Interviewer: The starting design is a nanobody modelled against thioredoxin from Bacillota.

The target sequence is: MAIEATKDNLKALTAEGTVVVDFWAPWCGPCKVLDPMLTALEQELPALKVVRYNVEKDHTLPSTMGIMSVPTLVIYQQGEAREKVTGVYPKDKLKRYFEQKLEA

The starting binder is: EVQLLESGGGEVQPGGSLRLSCAASGFTFSDYGMSWYRQAPGKQREWVSHINTGGITNYAESVKGRFTISRDNAKNTLYLQMSSLRAEDTAVYYCARYGGPGNPVRLVWGQGTLVTVKP

A model of the two together, with the target as the first chain:
């Protein structure tokens, strides 16, 4: 079952390792394209952890992070938000990007 | 104040083409991802295509290869080029803005433009 990130648990979920937080909404068409890609990539890259933040349940924390739309991926490394990726890229390109982050 | 106005709908034969436009006003157009949705009679509104602020596009499987979304940020206009139209493409097409200042959940809709593909 996909891990749900909320304003209350985001810090704990992102505290260690490499964590991708997927900011999404139920009405978001491109999110439906991205979701199965992230599921597959988590299986292919065991060191990568993906959590999902539903902006319909809370938009206040994403707003303070400067997130203006969905989907947006925020890459955490060692508890710090390092990069934001907006939009949906081909799976192979996204995989290479995550591999690079895991090697750093 | 935020307004989205679709145009370009009409009647077309199967296999034909149409280009829809969505004129945007009341916000900084280039800051937002934009989508097209459609609603056929008696059906739920469904997502058709999206273009983000960087020009990356995504399509619903049913329209891939036939529809092309684009934007002209200088003209504050979103486009949908539709080709190889089929009867099942008959619907009211809606332009939508994703998100807003301080509120990524806000989805702003236009009034829609009717596309009819006649048998």
């Amino acid at each position: 079952m996909a891990i749900e990130a909320t304003k209350d648990n985001l810090k704990a979920l992102t505290a260690e390792g490499t964590v991708v937080v997927d900011f999404w909404a139920p009405w978001c068409g491109p999110c439906k394209v991205l979701d199965p890609m992230l599921t597959a990539l988590e299986q292919e890259l065991p060191a990568l952890k993906v959590v999902r933040y539903n902006v319909e349940k809370d938009h206040t924390l994403p707003s303070t992070m400067g997130i203006m739309s969905v989907p947006t991926l925020v890459i955490y490394q060692q508890g710090e938000a390092r990069e934001k990726v907006t939009g949906v890229y081909p799976k192979d390109k996204l995989k290479r990007y995550f591999e690079q982050k895991l090697e750093a | 104040e935020v307004q989205l106005l679709e145009s370009g709908g009409g009647e077309v034969q199967p296999g034909g083409s149409l280009r829809l436009s969505c004129a945007a006003s009341g916000f900084t157009f280039s800051d937002y991802g934009m989508s097209w949705y459609r609603q056929a009679p008696g059906k739920q509104r469904e997502w058709v295509s999206h273009i983000n602020t960087g020009g990356i596009t995504n399509y619903a499987e049913s329209v891939k290869g036939r529809f092309t979304i684009s934007r002209d940020n200088a003209k504050n206009t979103l486009y949908l080029q539709m080709s190889s139209l089929r009867a099942e493409d008959t619907a009211v097409y809606y332009c939508a803005r994703y998100g807003g200042p301080g509120n990524p959940v806000r989805l702003v809709w236009g009034q829609g433009t009717l596309v009819t593909v006649k048998p």

How does it sit?

Designer: It covers the target's W27, C28, G29 and P30. With each chain numbered sequentially, not by an antibody scheme, binder Y98 in CDR3 rests against W27, C28 and P30 and hydrogen-bonds to the G29 backbone. Around it sit the binder's framework residues Y37 and W47, H50 in CDR2 and L107 in CDR3. Binder residues 102 to 105 reach target V55, E56, H59 and S63, while binder I56 and N58 meet target Y89 and V88. All structures and outcomes here are computed, without experimental confirmation.

Interviewer: Each round builds on the best design so far, the reference. How does binding shift, if at all, with N52R+P101G?

Designer: Binder N52 in CDR2 grazes target T86 and G87, and binder P101 in CDR3 grazes target M68. Predicted binding shifts downward, so the start remains the reference. The variant has no reliable pose. Arginine's bulk or glycine's flexibility could be responsible.

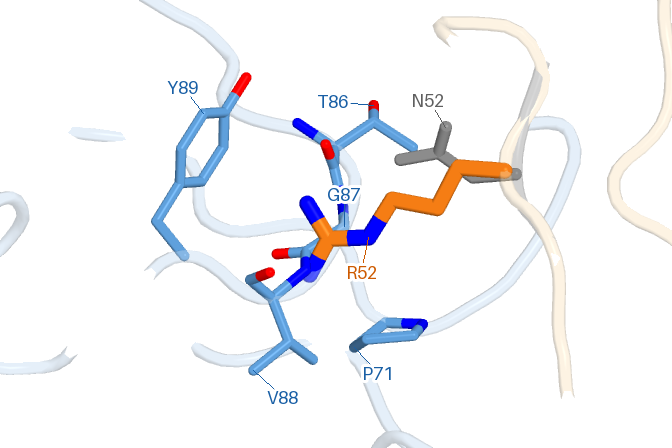
N52R laid onto the earlier pose near target T86, G87 and V88, with the old side chain gray, the new one orange and target residues blue. Only one of the repeated predictions is pictured each time, with dashes for its possible hydrogen bonds; the text goes by what most predictions agree on, which may be fewer bonds.

Interviewer: Is P101Y+V105L an upgrade?

Designer: Binder P101 lightly meets target M68, while binder V105 lies against target V55, E56 and H59. No, a large predicted downgrade, and both are dropped. The binder cannot be placed with confidence. Both side chains grow, so crowding is plausible, though neither can be singled out.

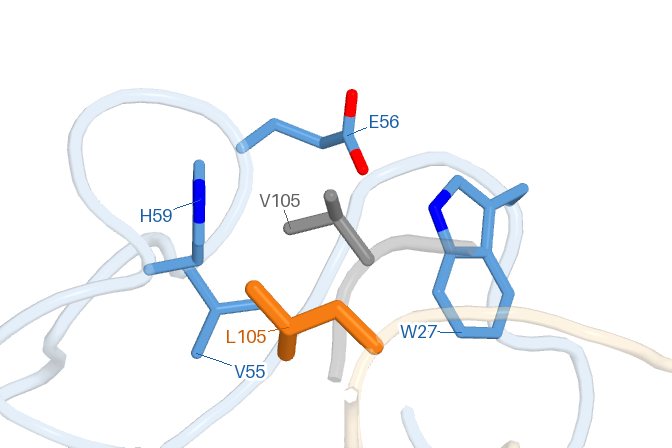
V105L beside target W27, V55, E56 and H59.

Interviewer: Is I56T+R106G an improvement or a regression over the reference?

Designer: Binder I56 in CDR2 leans on target Y89, and R106 in CDR3 has no steady target contact. A predicted improvement, and this becomes the reference. T56 only brushes target V88, and G106 has no steady partner either, so the contacts don't explain the gain. Glycine might ease the loop's shape, but its effect isn't isolated.

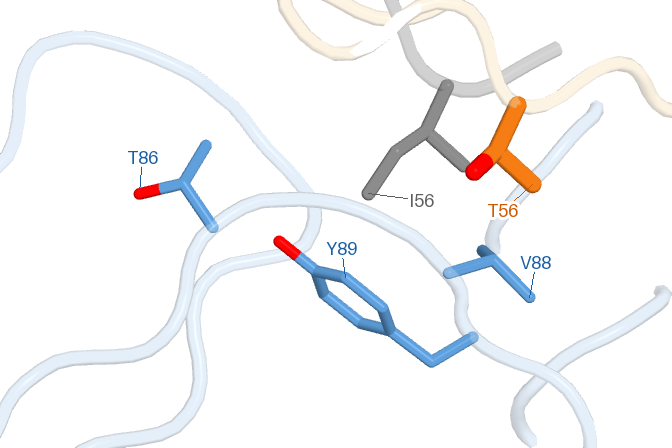
I56T beside target T86, V88 and Y89.

Interviewer: With Y98L, should we expect the binder to improve?

Designer: Binder Y98 covers target W27, C28 and P30 and bonds to the G29 backbone. No, expect a steep decline, so tyrosine stays. No dependable pose emerges. Leucine is hydrophobic but lacks both the flat ring and the hydroxyl, which this patch probably favors.

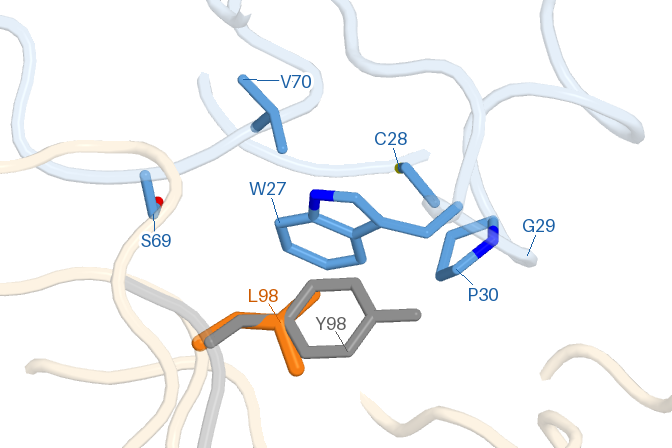
Y98L among target W27, C28, G29 and P30.

Interviewer: Describe the change in predicted affinity from H50W.

Designer: Binder H50 in CDR2 sits against target P30. Predicted affinity falls sharply, and histidine is kept. The variant's placement is uncertain. Tryptophan's double ring may need more room than the space beside that proline offers.

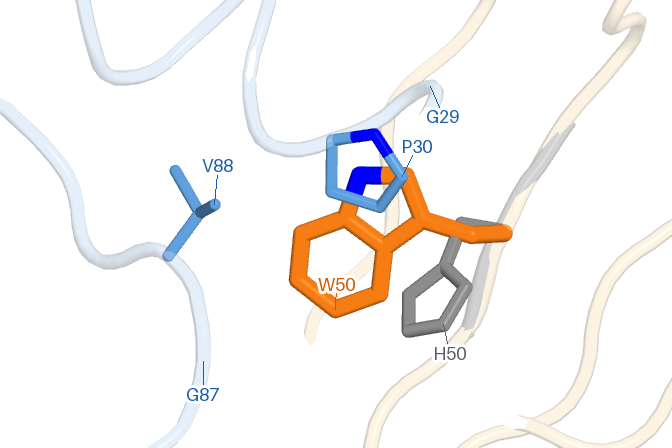
H50W laid onto the earlier pose near target G29, P30, G87 and V88.

Interviewer: Up, down or flat: binding after Y98F?

Designer: This again replaces the binder tyrosine lying across target residues 27 to 30. Down, in the prediction, so the reference stands. F98 still meets target W27, C28 and P30, but the hydrogen bond to G29 is gone. Since only the hydroxyl is removed, that bond probably matters, and the milder loss than with leucine suggests the ring helps too.

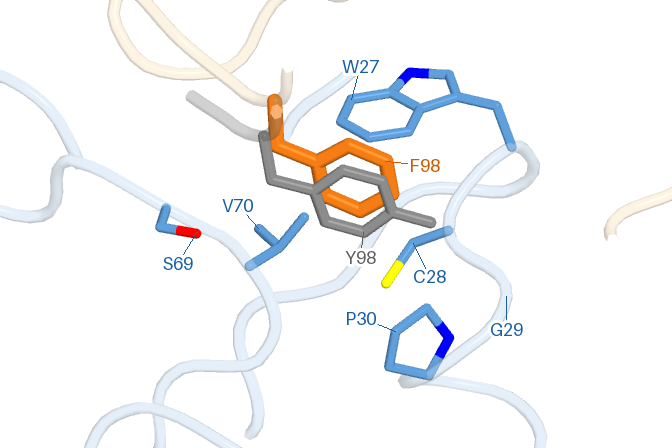
Y98F among target W27, C28, G29 and P30.

Interviewer: Can you tell me how binding shifts with Y98H?

Designer: Binder Y98 offers that same target patch its ring and its hydrogen bond. Predicted binding shifts far downward, and Y98 remains. There is no trustworthy pose to inspect. Histidine is aromatic and can hydrogen-bond, but it is smaller and more polar, so it may neither cover the patch nor reach the backbone.

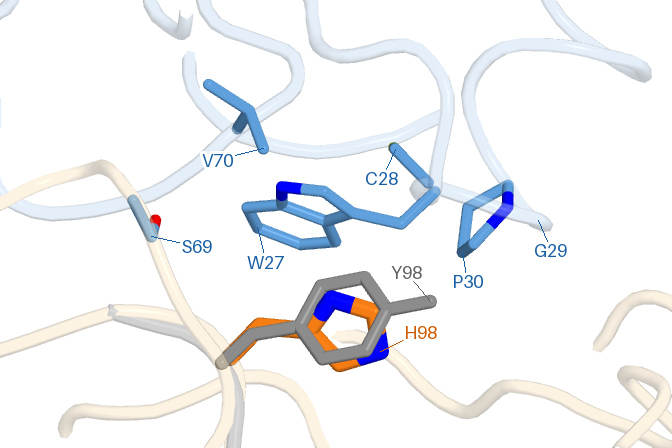
Y98H among target W27, C28, G29 and P30.

Interviewer: Is Y32G+G102A an upgrade?

Designer: Binder Y32 in CDR1 skims target M68, and the backbone of binder G102 in CDR3 hydrogen-bonds to target S63. No, a large predicted downgrade, and neither is kept. The binding arrangement is unresolved. Losing the ring might remove support for the loops, or alanine might hinder a turn that glycine allows.

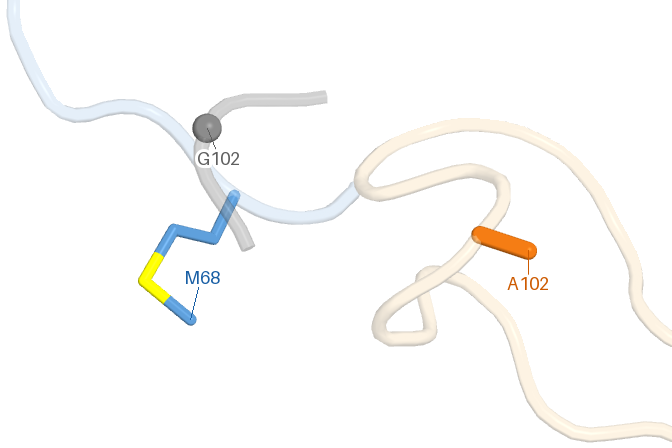
G102A laid onto the earlier pose near target M68.

Interviewer: Is G99W+G102W an improvement or a regression?

Designer: In the binder's CDR3, G99 makes faint contact with target M68 and S69, while G102 bonds to target S63. A severe predicted regression, so both glycines stay. No convincing complex results. Two large rings where there were no side chains could crowd the interface or distort the loop.

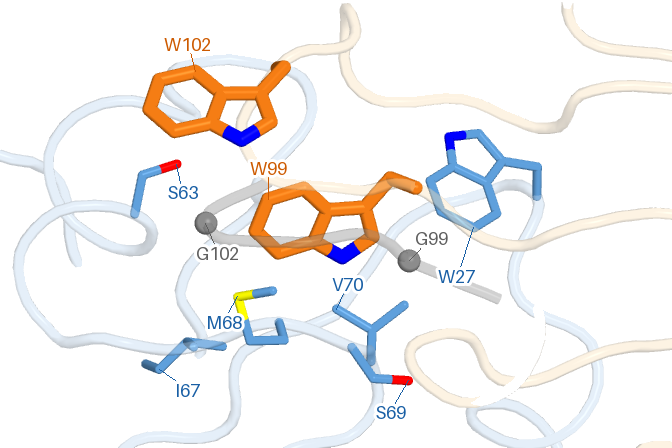
G99W+G102W near target W27, S63, M68 and S69.

Interviewer: Should we expect improvement from Y32F+P104Y?

Designer: Binder Y32 just reaches target M68, and in this reference P104 of CDR3 nestles among target V55, H59, I67 and S69. No, expect a major decline, leaving the reference unchanged. The new contacts can't be read reliably. Tyrosine may be too large at 104, although the hydroxyl lost at 32 could also count.

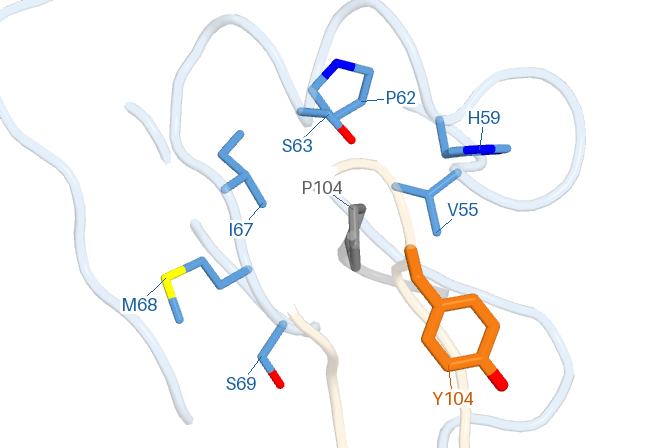
P104Y laid onto the earlier pose near target V55, H59, I67 and S69.

Interviewer: What happens to predicted affinity with V105A?

Designer: Binder V105 contacts target V55, E56 and H59. Predicted affinity rises, and A105 joins T56 and G106 in the reference. Alanine keeps V55 and E56 but gives up H59, while binder N103 regains the contact with H59 that it has in the starting design. A smaller nonpolar side chain may let the neighboring loop settle better.

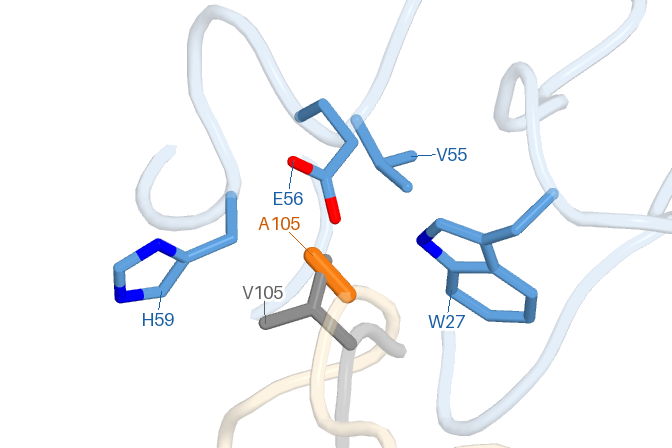
V105A beside target W27, V55, E56 and H59.

Interviewer: Up, down or flat after A105S?

Designer: Binder A105 rests on target V55 and E56. Far down, as modelled, so alanine stays. S105 retains only V55, and binder P104 loses a contact with target S63. A hydroxyl may be costly to bury beside the target's valine. Together with the alanine result, this suggests the position prefers a side chain both small and nonpolar.

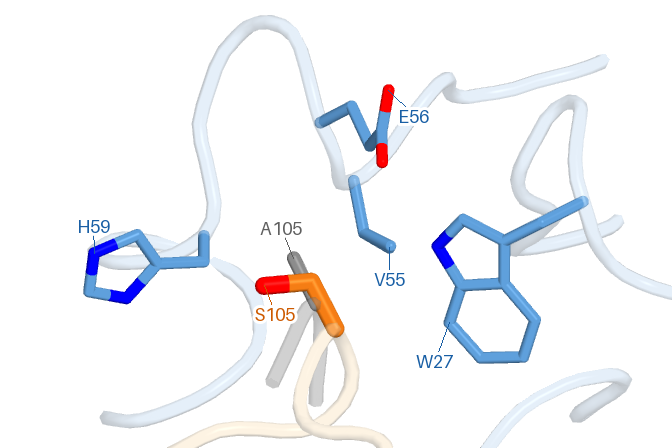
A105S beside target W27, V55, E56 and H59.

Interviewer: How does binding shift, if at all, with Y98F+N103G?

Designer: Binder Y98 holds the target's W27 to P30 stretch, and N103 in CDR3 lies against target H59. Predicted binding shifts steeply downward, and the pair is discarded. Its pose is in doubt. Y98F alone costs less on an earlier reference, hinting that glycine adds harm, perhaps by removing a contact and loosening the loop.

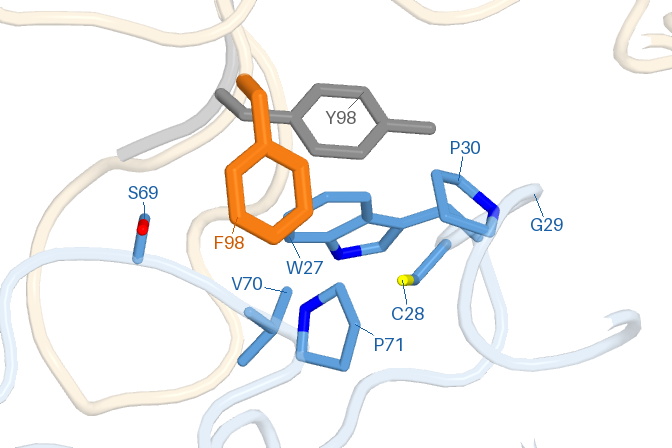
Y98F laid onto the earlier pose near target W27, C28, G29 and P30.

Interviewer: Is N103S an upgrade?

Designer: Binder N103 meets target H59, which sits in a helix. No, a large predicted downgrade, so asparagine is retained. The variant has no settled placement. Serine is polar too, but shorter, so asparagine's reach and amide group probably suit that histidine better.

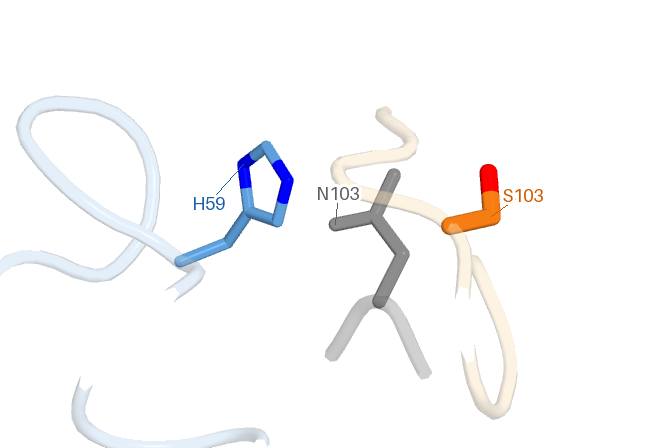
N103S laid onto the earlier pose beside target H59.

Interviewer: And H50F+N103D: improvement or regression?

Designer: Binder H50 touches target P30, and binder N103 touches target H59. A large predicted regression, and neither carries forward. No credible pose is available. Phenylalanine removes histidine's polar nitrogens, while aspartate trades a hydrogen-bond donor for a negative charge. Either could hurt despite the broadly similar shapes.

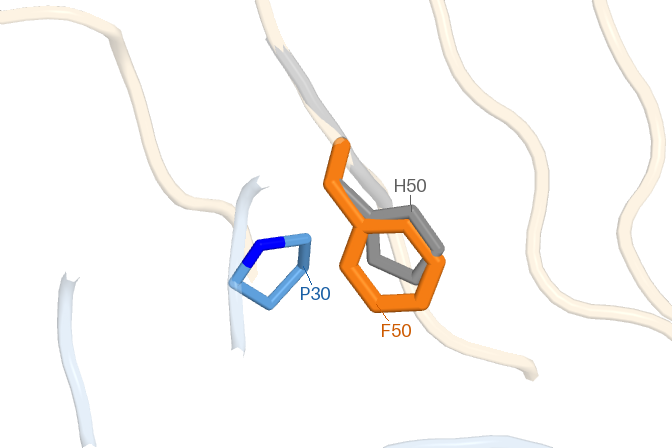
H50F laid onto the earlier pose beside target P30.

Interviewer: With T56I+P104V, should we expect the binder to improve?

Designer: Binder T56 brushes target V88, while binder P104 now contacts target V55, H59, S63, I67, M68 and S69. Yes, improvement is expected, and this becomes the reference. The restored I56 leans on target Y89 again. V104 keeps V55, I67, M68 and S69, releasing H59 and S63. Valine may suit that largely hydrophobic patch, and isoleucine the aromatic ring, but the credit can't be divided.

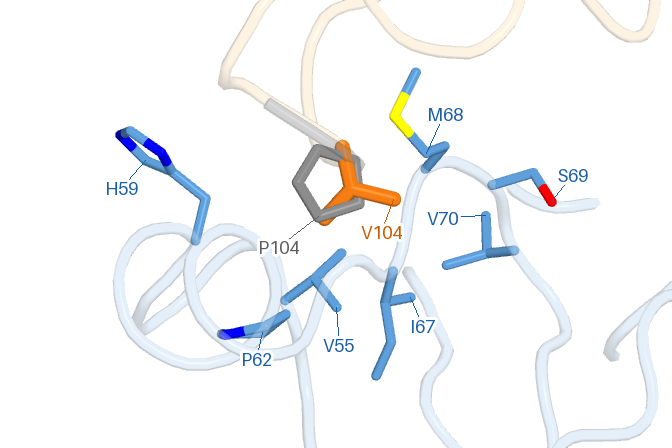
P104V among target V55, I67, M68 and S69.

Interviewer: Describe the change in predicted affinity from G102R.

Designer: Binder G102 bonds through its backbone to target S63. Predicted affinity holds about steady, and the reference keeps glycine. R102 only grazes S63, without that bond. The contacts don't explain why this costs so little, but the position evidently can accept a long side chain.

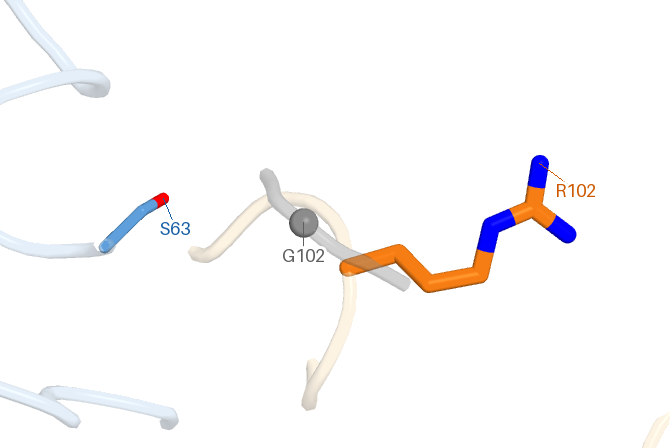
G102R beside target S63.

Interviewer: Which design comes out best overall?

Designer: The one carrying P104V+V105A+R106G, with position 56 back to isoleucine. It is predicted to bind far better than the start, with a confidently modelled interface in which binder N103 also hydrogen-bonds to target H59.

Its sequence is: EVQLLESGGGEVQPGGSLRLSCAASGFTFSDYGMSWYRQAPGKQREWVSHINTGGITNYAESVKGRFTISRDNAKNTLYLQMSSLRAEDTAVYYCARYGGPGNVAGLVWGQGTLVTVKP

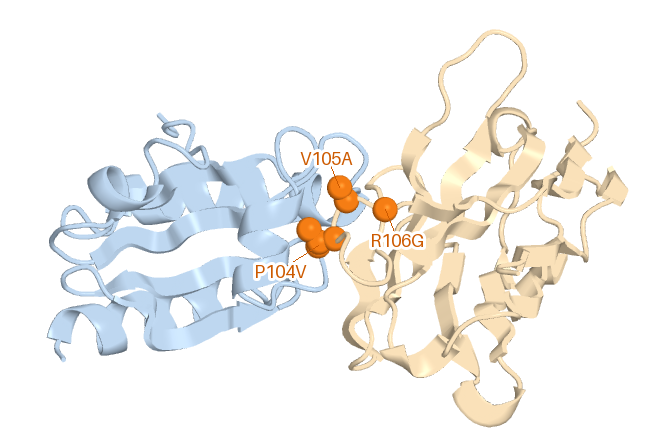
The whole final complex, with the target pale blue, the binder pale orange and side chains that differ from the start as orange spheres.

Interviewer: What does this target want from a binder?

Designer: The predictions favor tyrosine at binder 98, with a ring for target W27, C28 and P30 and a hydroxyl for the G29 backbone. They favor histidine over tryptophan at binder 50, against target P30, and asparagine at 103, facing target H59. Binder 105 does best with a small nonpolar alanine against target V55. Valine at 104 beside target V55, I67 and M68, isoleucine at 56 on target Y89, and glycine at 106 all belong to the best design, though each has support only from paired replacements.

Binder Y37 and L107 at target W27, W47 at target G29, P30 and V33, and N58 at target V88 complete the modelled interface, with alternatives unexplored. The predictions argue against leucine, histidine or phenylalanine at binder 98, and against serine at 103 or 105. More tentatively, since they arrive in pairs, new aromatic rings in CDR3 are disfavored too.